Student: The site on our target, a bacterial type II toxin-antitoxin system MqsA family antitoxin, includes its only tryptophan, on a strand just after two glutamates.

The target sequence is MSDTSQICPICGGKKTKGKTTLSADLGSGVVVVREVEATICSQCGEEWIDDATARKLEDIVNDARVRQLQVEVAAMK

The starting nanobody is QVQLQESGGGLVQAGGSLRLSCAASGTSDFNYYTGWYRQAPGKQREWVAGINSNGNTYYADFVKGRFTISRDNAKNTVFLQMNSLKPEDTAVYYCNRRDIPYDDDDAPWGKGTQVTVSS

This is the structural model for those sequences.
């Protein structure tokens, strides 16, 4: 098998590891999370985030809601 | 969990226009990548256009210059404006988005919206 980990299953383009910034509007505030690790297709732009990273993002949003933060900027490191 | 609903399809003459909508509902608030895909009978589903978390837009070669993807931040809705439609664009159109905490293989597909372009 060729190395399909670098091939986007959606469009056939090349996937590379990179970082992206995600934001969430909570109504009462906004959360911006920088340095989110993702695998990104250069052709179609699909962003693939693993489960561990997704759980960390959920925790950040939930904490911000509970604490009623108006602005939160975090980094995923 | 985020649920996606496609709408805006219909029957249109070649050269016409349609605007598809992808409305998201559920608990996820992040501006994840959203893609539009289409599937004609007997063919594999193919990617059409996408808008990433940073707002960058991407298009398949076969739709460049004719289709425009956009996002309405206030309504958590992604649109696909389709101009200069051709009979070859006839397909069921789907939108899809990865939500937290889902892994890559668990993104749900909706029923889609039928676009039919007559000559």
């Amino acid at each position: 098998m060729s190395d399909t980990s670098q091939i986007c299953p959606i469009c056939g383009g090349k996937k590379t590891k990179g970082k992206t910034t995600l934001s969430a509007d909570l109504g009462s505030g906004v959360v911006v999370v920088r340095e989110v690790e993702a695998t990104i297709c250069s052709q179609c732009g699909e962003e693939w985030i693993d489960d561990a990273t997704a759980r960390k993002l959920e925790d950040i949003v939930n904490d911000a809601r509970v604490r009623q933060l108006q602005v939160e900027v975090a980094a995923m490191k | 969990q985020v649920q996606l609903q496609e709408s805006g399809g219909g029957l249109v003459q070649a050269g016409g226009s349609l605007r598809l909508s992808c409305a998201a509902s559920g608990t996820s608030d992040f501006n994840y990548y959203t893609g539009w895909y289409r599937q004609a009978p007997g063919k594999q589903r193919e990617w059409v256009a996408g808008i990433n978390s940073n707002g960058n837009t991407y298009y398949a070669d076969f739709v460049k210059g004719r289709f425009t993807i956009s996002r309405d931040n206030a309504k958590n809705t992604v649109f696909l404006q389709m101009n200069s439609l051709k009979p070859e664009d006839t397909a069921v159109y789907y939108c899809n988005r990865r939500d937290i905490p889902y892994d890559d293989d668990d993104a749900p597909w909706g029923k889609g919206t039928q676009v039919t372009v007559s000559s």

How do they meet?

Tutor: All structures and binding effects here come from computed predictions, not laboratory tests. Numbering is sequential along each chain, with no antibody scheme. Binder Phe30 lies on a hydrophobic patch around target Leu22, Leu57 and Val61, while binder Tyr33 covers target Cys44 through Glu47 and binder Arg98 touches that tryptophan, Trp48.

Student: Do S28Q in CDR1 and Y58N in CDR2 favour binding or disfavour it?

Tutor: Neither, the prediction suggests, so the starting design remains the parent. Binder position 28 has no steady contact either way. Asn58 gives up packing on target Gly45 but hydrogen-bonds to the Cys44 backbone, perhaps an even trade.

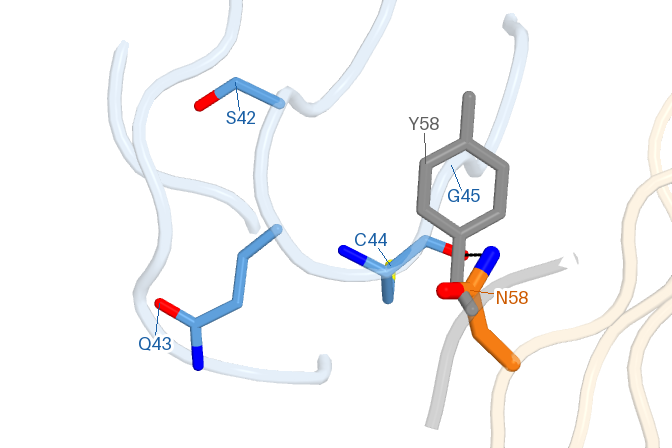
Y58N beside target Cys44 and Gly45, with the old side chain gray, the new one orange and target residues blue. Throughout, dashed lines are the polar contacts of just the one model drawn; a bond that most other predictions lack is treated as absent in the text.

Student: Is N52Q with Y58N, both in CDR2, an upgrade or a downgrade?

Tutor: A predicted upgrade, and the new parent. Binder Gln52 keeps the contact with target Glu47 and adds a hydrogen bond to the Gly45 backbone, while binder Asn58 touches only target Cys44. Glutamine's extra reach plausibly helps, though it is not tested alone.

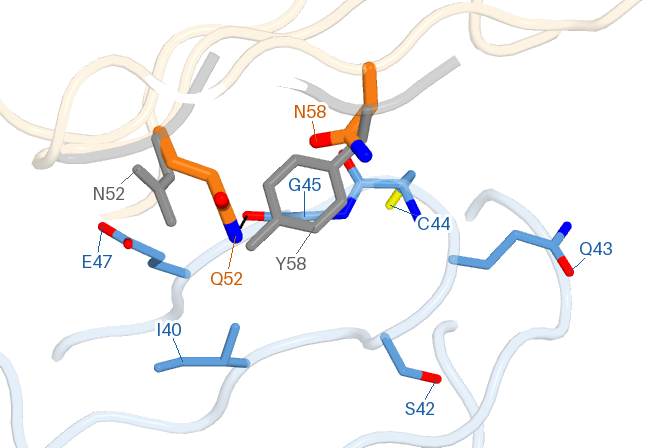
Y58N and N52Q near target Cys44, Gly45 and Glu47.

Student: What happens to binding with S28Q and N31F in CDR1?

Tutor: It is predicted to go down, so the parent stays. Binder Asn31 hydrogen-bonds to the backbone of target Ser23, whereas Phe31 merely rests against that residue in a shifted pose. Binder Gln28 finds no steady partner. The lost bonds may be the cost in this setting.

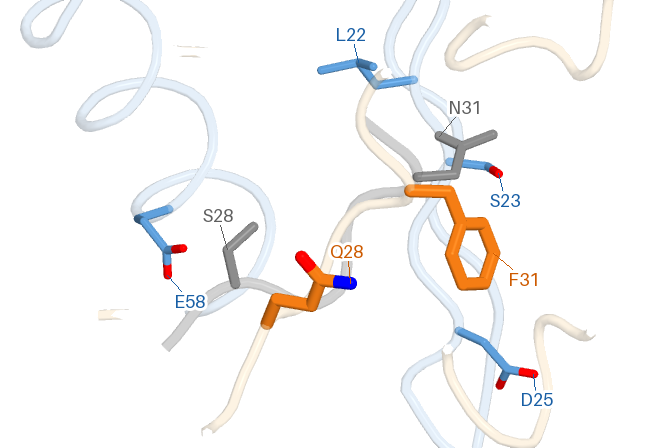
N31F and S28Q with target Leu22, Ser23, Asp25 and Glu58.

Student: Do N54Y in CDR2 and P101L in CDR3 favour binding or disfavour it?

Tutor: They favour it in the model, and both carry forward. Binder position 54, previously without a steady contact, now hydrogen-bonds to target Glu47. Where proline touches target Ile49 and Asp50, leucine reaches Leu22, Ile49 and Ala54, a wholly nonpolar set that should suit it. The pose shifts, and binder Asp29 pairs backbones with target Asp25.

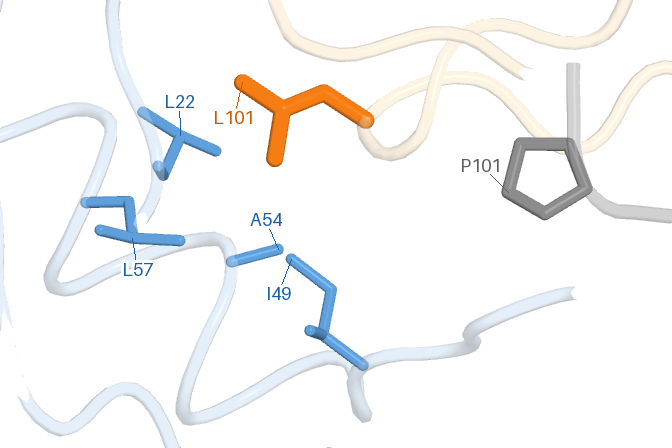
P101L among target Leu22, Ile49 and Ala54, with the old binder laid onto the new pose.

Student: Is N31Y with R98Q in CDR3 an upgrade or a downgrade?

Tutor: A large predicted downgrade, with no reliable pose. In the parent, Asn31 bonds to the target backbone at Thr21 and Ser23, and binder Arg98 forms a salt bridge with target Glu46. Neutral glutamine cannot supply that charge, which may contribute.

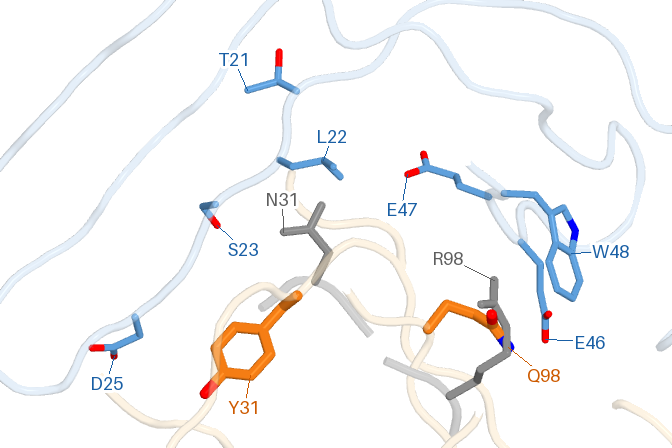
R98Q and N31Y with target Thr21, Ser23, Glu46 and Trp48.

Student: What happens to binding with Y33F in CDR1 and L101M?

Tutor: It is expected to fall sharply, and the binder cannot be placed with confidence. Phenylalanine lacks the hydroxyl that binder Tyr33 offers the target Cys44 backbone, and flexible methionine may fit less snugly than leucine. Either could matter.

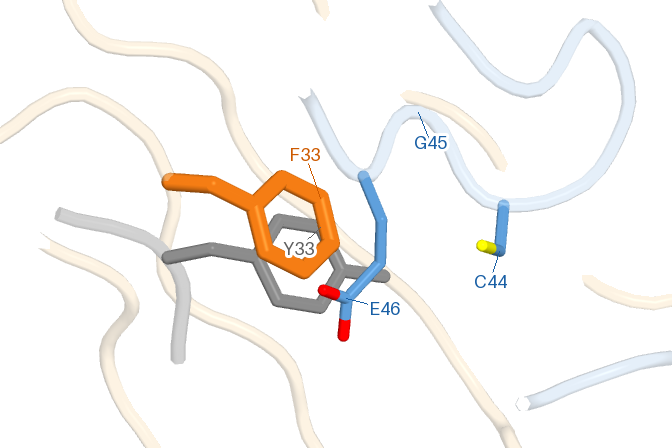
Y33F with target Cys44, Gly45 and Glu46.

Student: Does Y33F paired with N31G favour binding or disfavour it?

Tutor: It strongly disfavours predicted binding. Binder Phe33 touches target Glu46 and Glu47 but loses the bond to Cys44, and binder Gly31 holds nothing steadily. Both rounds with Y33F suggest the hydroxyl matters, without isolating it.

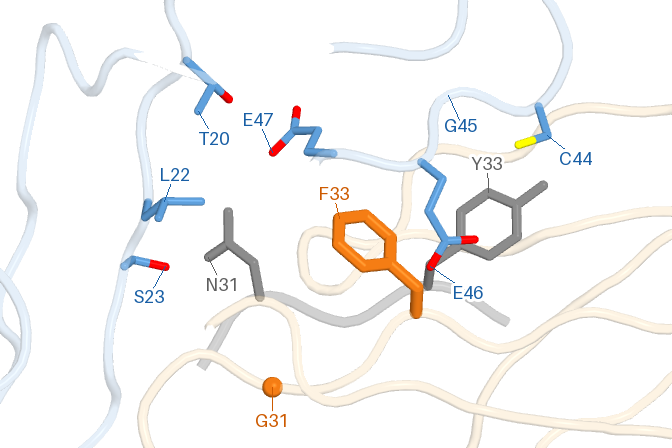
Y33F and N31G near target Leu22, Ser23, Cys44 and Glu46.

Student: Is Y54G with A107G in CDR3 an upgrade or a downgrade?

Tutor: A steep downgrade, as modelled. Binder Gly54 loses tyrosine's packing and hydrogen bond with target Glu47, and the pose moves. Binder position 107 has no steady contact before or after, though added glycines could loosen both loops.

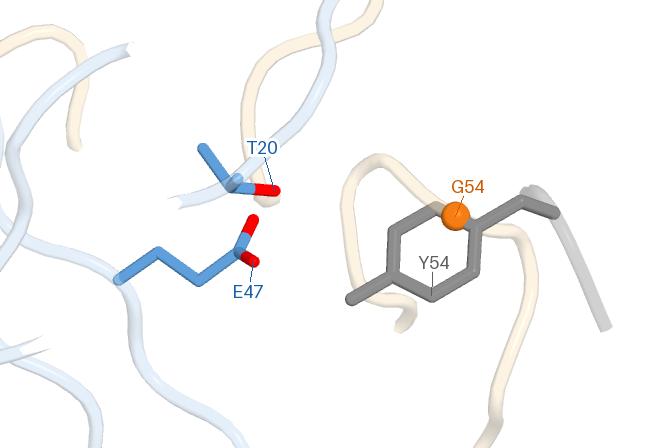
Y54G beside target Thr20 and Glu47.

Student: What happens to binding with Y33N and R98V?

Tutor: Predicted binding drops a long way, leaving no trustworthy pose. Asparagine is probably too short to copy tyrosine's bond to target Cys44, and valine cannot replace arginine's salt bridge to target Glu46.

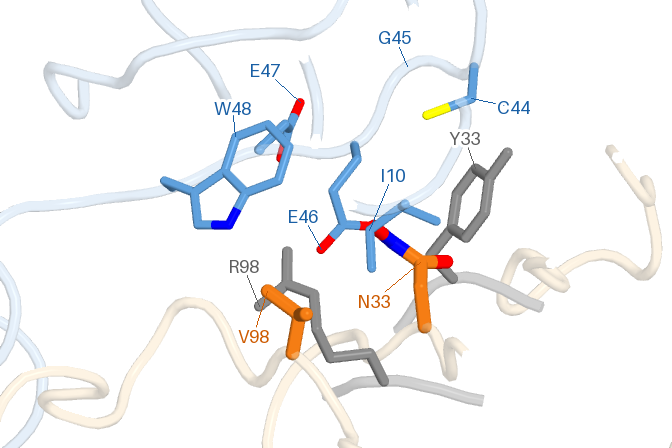
R98V and Y33N with target Cys44, Glu46, Glu47 and Trp48.

Student: Do D29G in CDR1 and R98S favour binding or disfavour it?

Tutor: They heavily disfavour it in the prediction. In a shifted pose, binder Ser98 gains a backbone bond with target Ile49 but loses Glu46 and Trp48. Binder Gly29 only grazes the target strand, no longer pairing with Asp25. The new bond seems poor compensation.

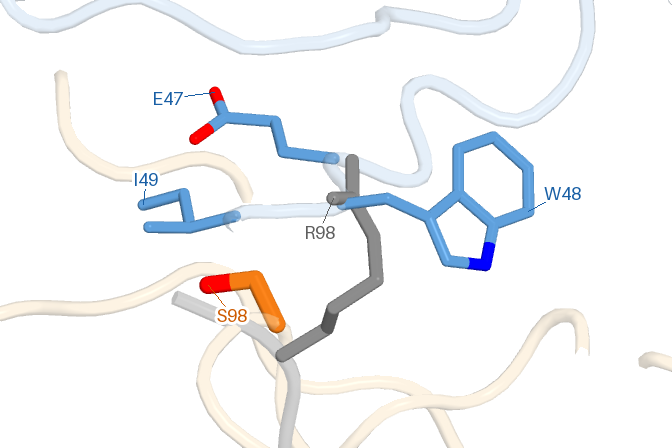
R98S by target Glu47, Trp48 and Ile49, with the old binder laid onto the new pose.

Student: Is F30L in CDR1 with I100K in CDR3 an upgrade or a downgrade?

Tutor: A major computed downgrade. The pose shifts, and binder Leu30 stays on the hydrophobic patch, exchanging target Leu22 for Leu57. Binder Lys100 loses isoleucine's contact with target Ile49, perhaps because a charge is unwelcome there.

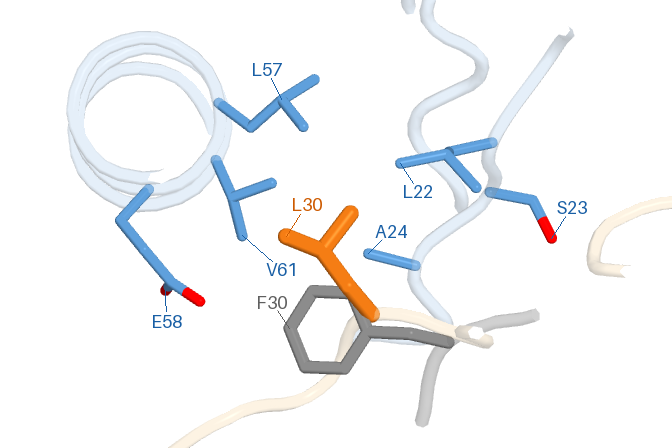
F30L among target Leu22, Ala24, Leu57 and Val61.

Student: What happens to binding with Y54N and R98T?

Tutor: It is predicted to plunge, and no dependable pose emerges. The edits remove the ring lying on target Glu47 and the charge paired with target Glu46. Replacing binder Arg98 keeps faring badly, though always alongside another edit.

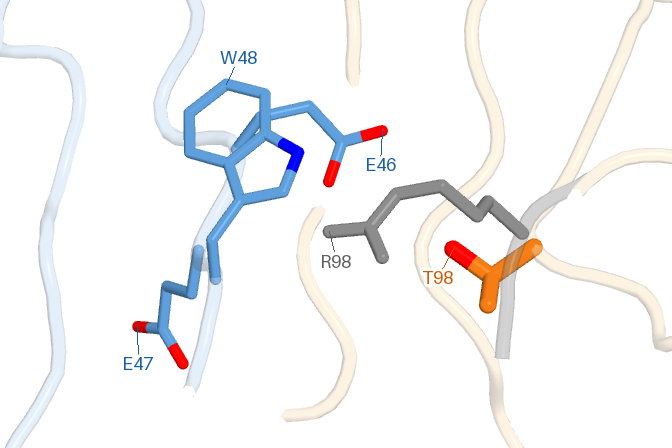
R98T near target Glu46, Glu47 and Trp48, with the variant laid onto the parent's pose.

Student: Do Q52K and L101Y favour binding or disfavour it?

Tutor: They greatly disfavour modelled binding. Binder Lys52 keeps the bond to target Gly45 and gains a salt bridge with Glu47, but binder Tyr54 loses its bond to that glutamate. Binder Tyr101 only brushes target Ala54, losing Leu22 and Ile49, so it may be too bulky for leucine's place.

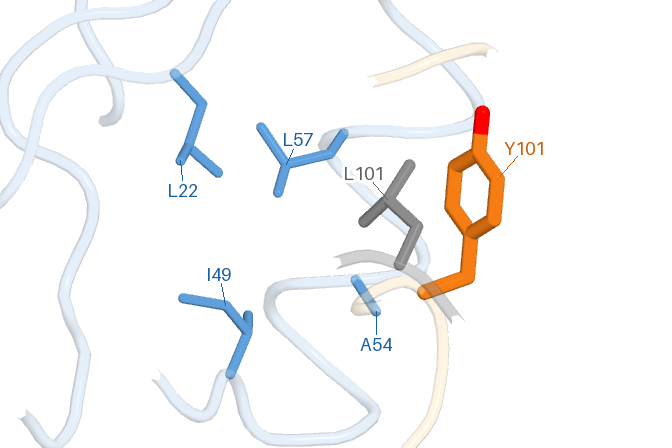
L101Y with target Leu22, Ile49, Ala54 and Leu57.

Student: Is D29L with Y33R an upgrade or a downgrade?

Tutor: A large downgrade, by prediction. Binder Leu29 touches target Ala24 instead of pairing with Asp25. Binder Arg33 bonds to the backbone of target Gly45 instead of Cys44. Even beside glutamates, a positive charge apparently guarantees nothing.

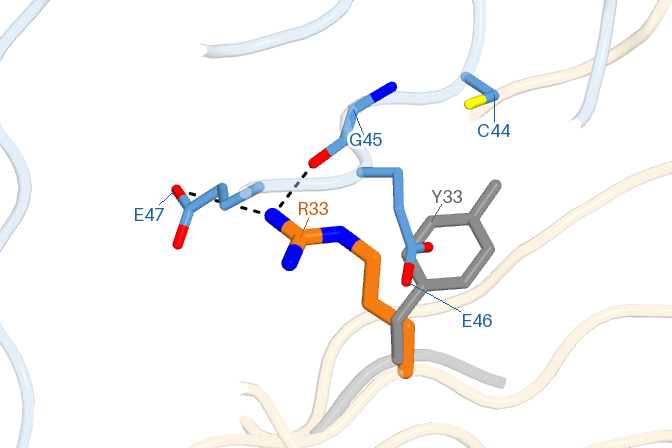
Y33R beside target Cys44, Gly45, Glu46 and Glu47.

Student: What happens to binding with F30W and N58V?

Tutor: Expected binding falls steeply. Binder Trp30 covers more of the hydrophobic patch, but Val58 loses asparagine's bond to the target Gln43 backbone, and binder Asn31 loses its bond to target Thr21. The broader packing may not repay those losses, and the parent stands.

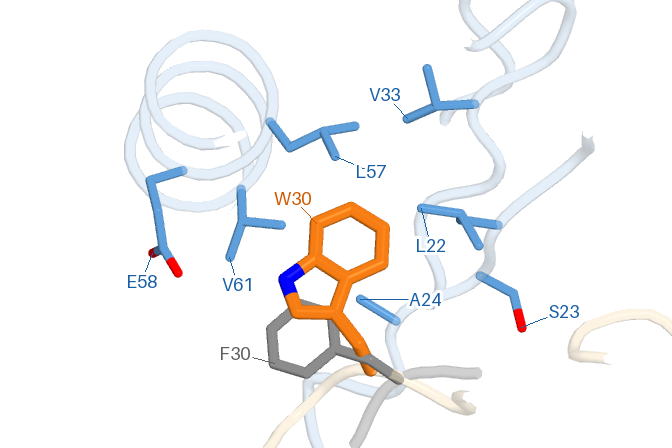
F30W among target Leu22, Ala24, Val33, Leu57 and Val61.

Student: Do N31F and N58F favour binding or disfavour it?

Tutor: They favour predicted binding, and both are kept. As the pose shifts, binder Phe31 trades hydrogen bonds for packing on target Leu22, Ser23, Ala24, Leu57 and Val61. Binder Phe58 likewise drops a hydrogen bond and lies across target Gln43, Cys44 and Gly45. In the earlier round, N31F reaches only target Ser23, so its value probably depends on the pose and accompanying edits.

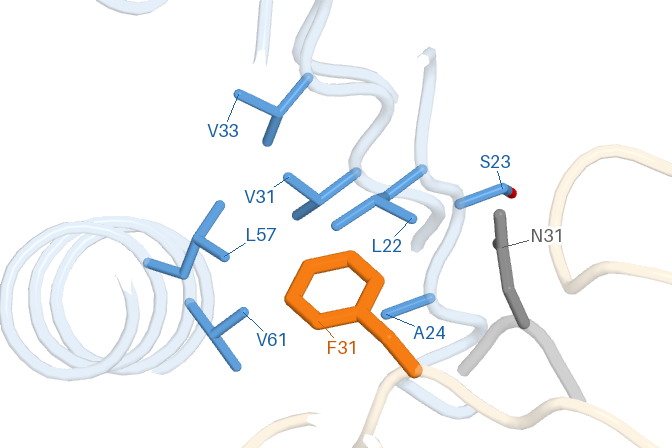
N31F among target Leu22, Ser23, Ala24, Leu57 and Val61.

Student: Which design is best overall?

Tutor: That one, carrying N31F, N52Q, N54Y, Y58F and P101L relative to the start. Its predicted binding is far better, with a confidently modelled interface.

Its sequence is QVQLQESGGGLVQAGGSLRLSCAASGTSDFFYYTGWYRQAPGKQREWVAGIQSYGNTFYADFVKGRFTISRDNAKNTVFLQMNSLKPEDTAVYYCNRRDILYDDDDAPWGKGTQVTVSS

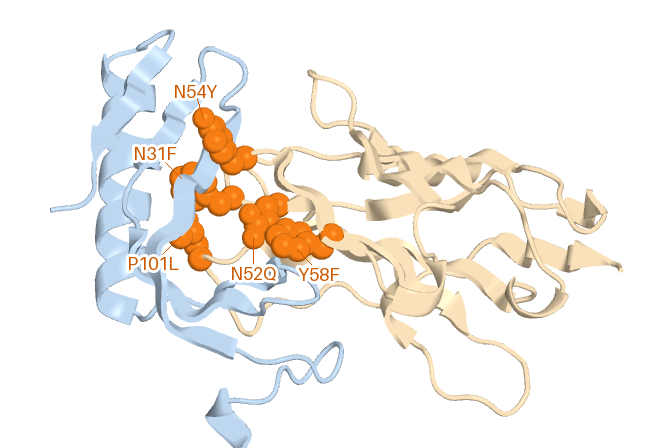
The whole final complex, with the target pale blue, the binder pale orange and side chains that differ from the start as orange spheres.

Student: What does this target want from a binder?

Tutor: The predictions favour nonpolar side chains over target Leu22, Ile49, Ala54, Leu57 and Val61, supplied by binder Phe31, Ile100 and Leu101. They also favour aromatic rings at binder positions 47 and 58 around target Cys44, and binder Tyr54 against target Thr21 and Val32.

Among polar contacts, binder Tyr33 and Gln52 bond to the target backbone at Cys44 and Gly45, while binder Arg98 and Asp29 pair with target Glu46 and Arg65.

Since the edits come in pairs, single-position lessons remain inferences. Still, the predictions argue against replacing binder Tyr33 or Arg98, cutting contact residues down to glycine, changing the size of Phe30, or placing lysine at 100 or tyrosine at 101.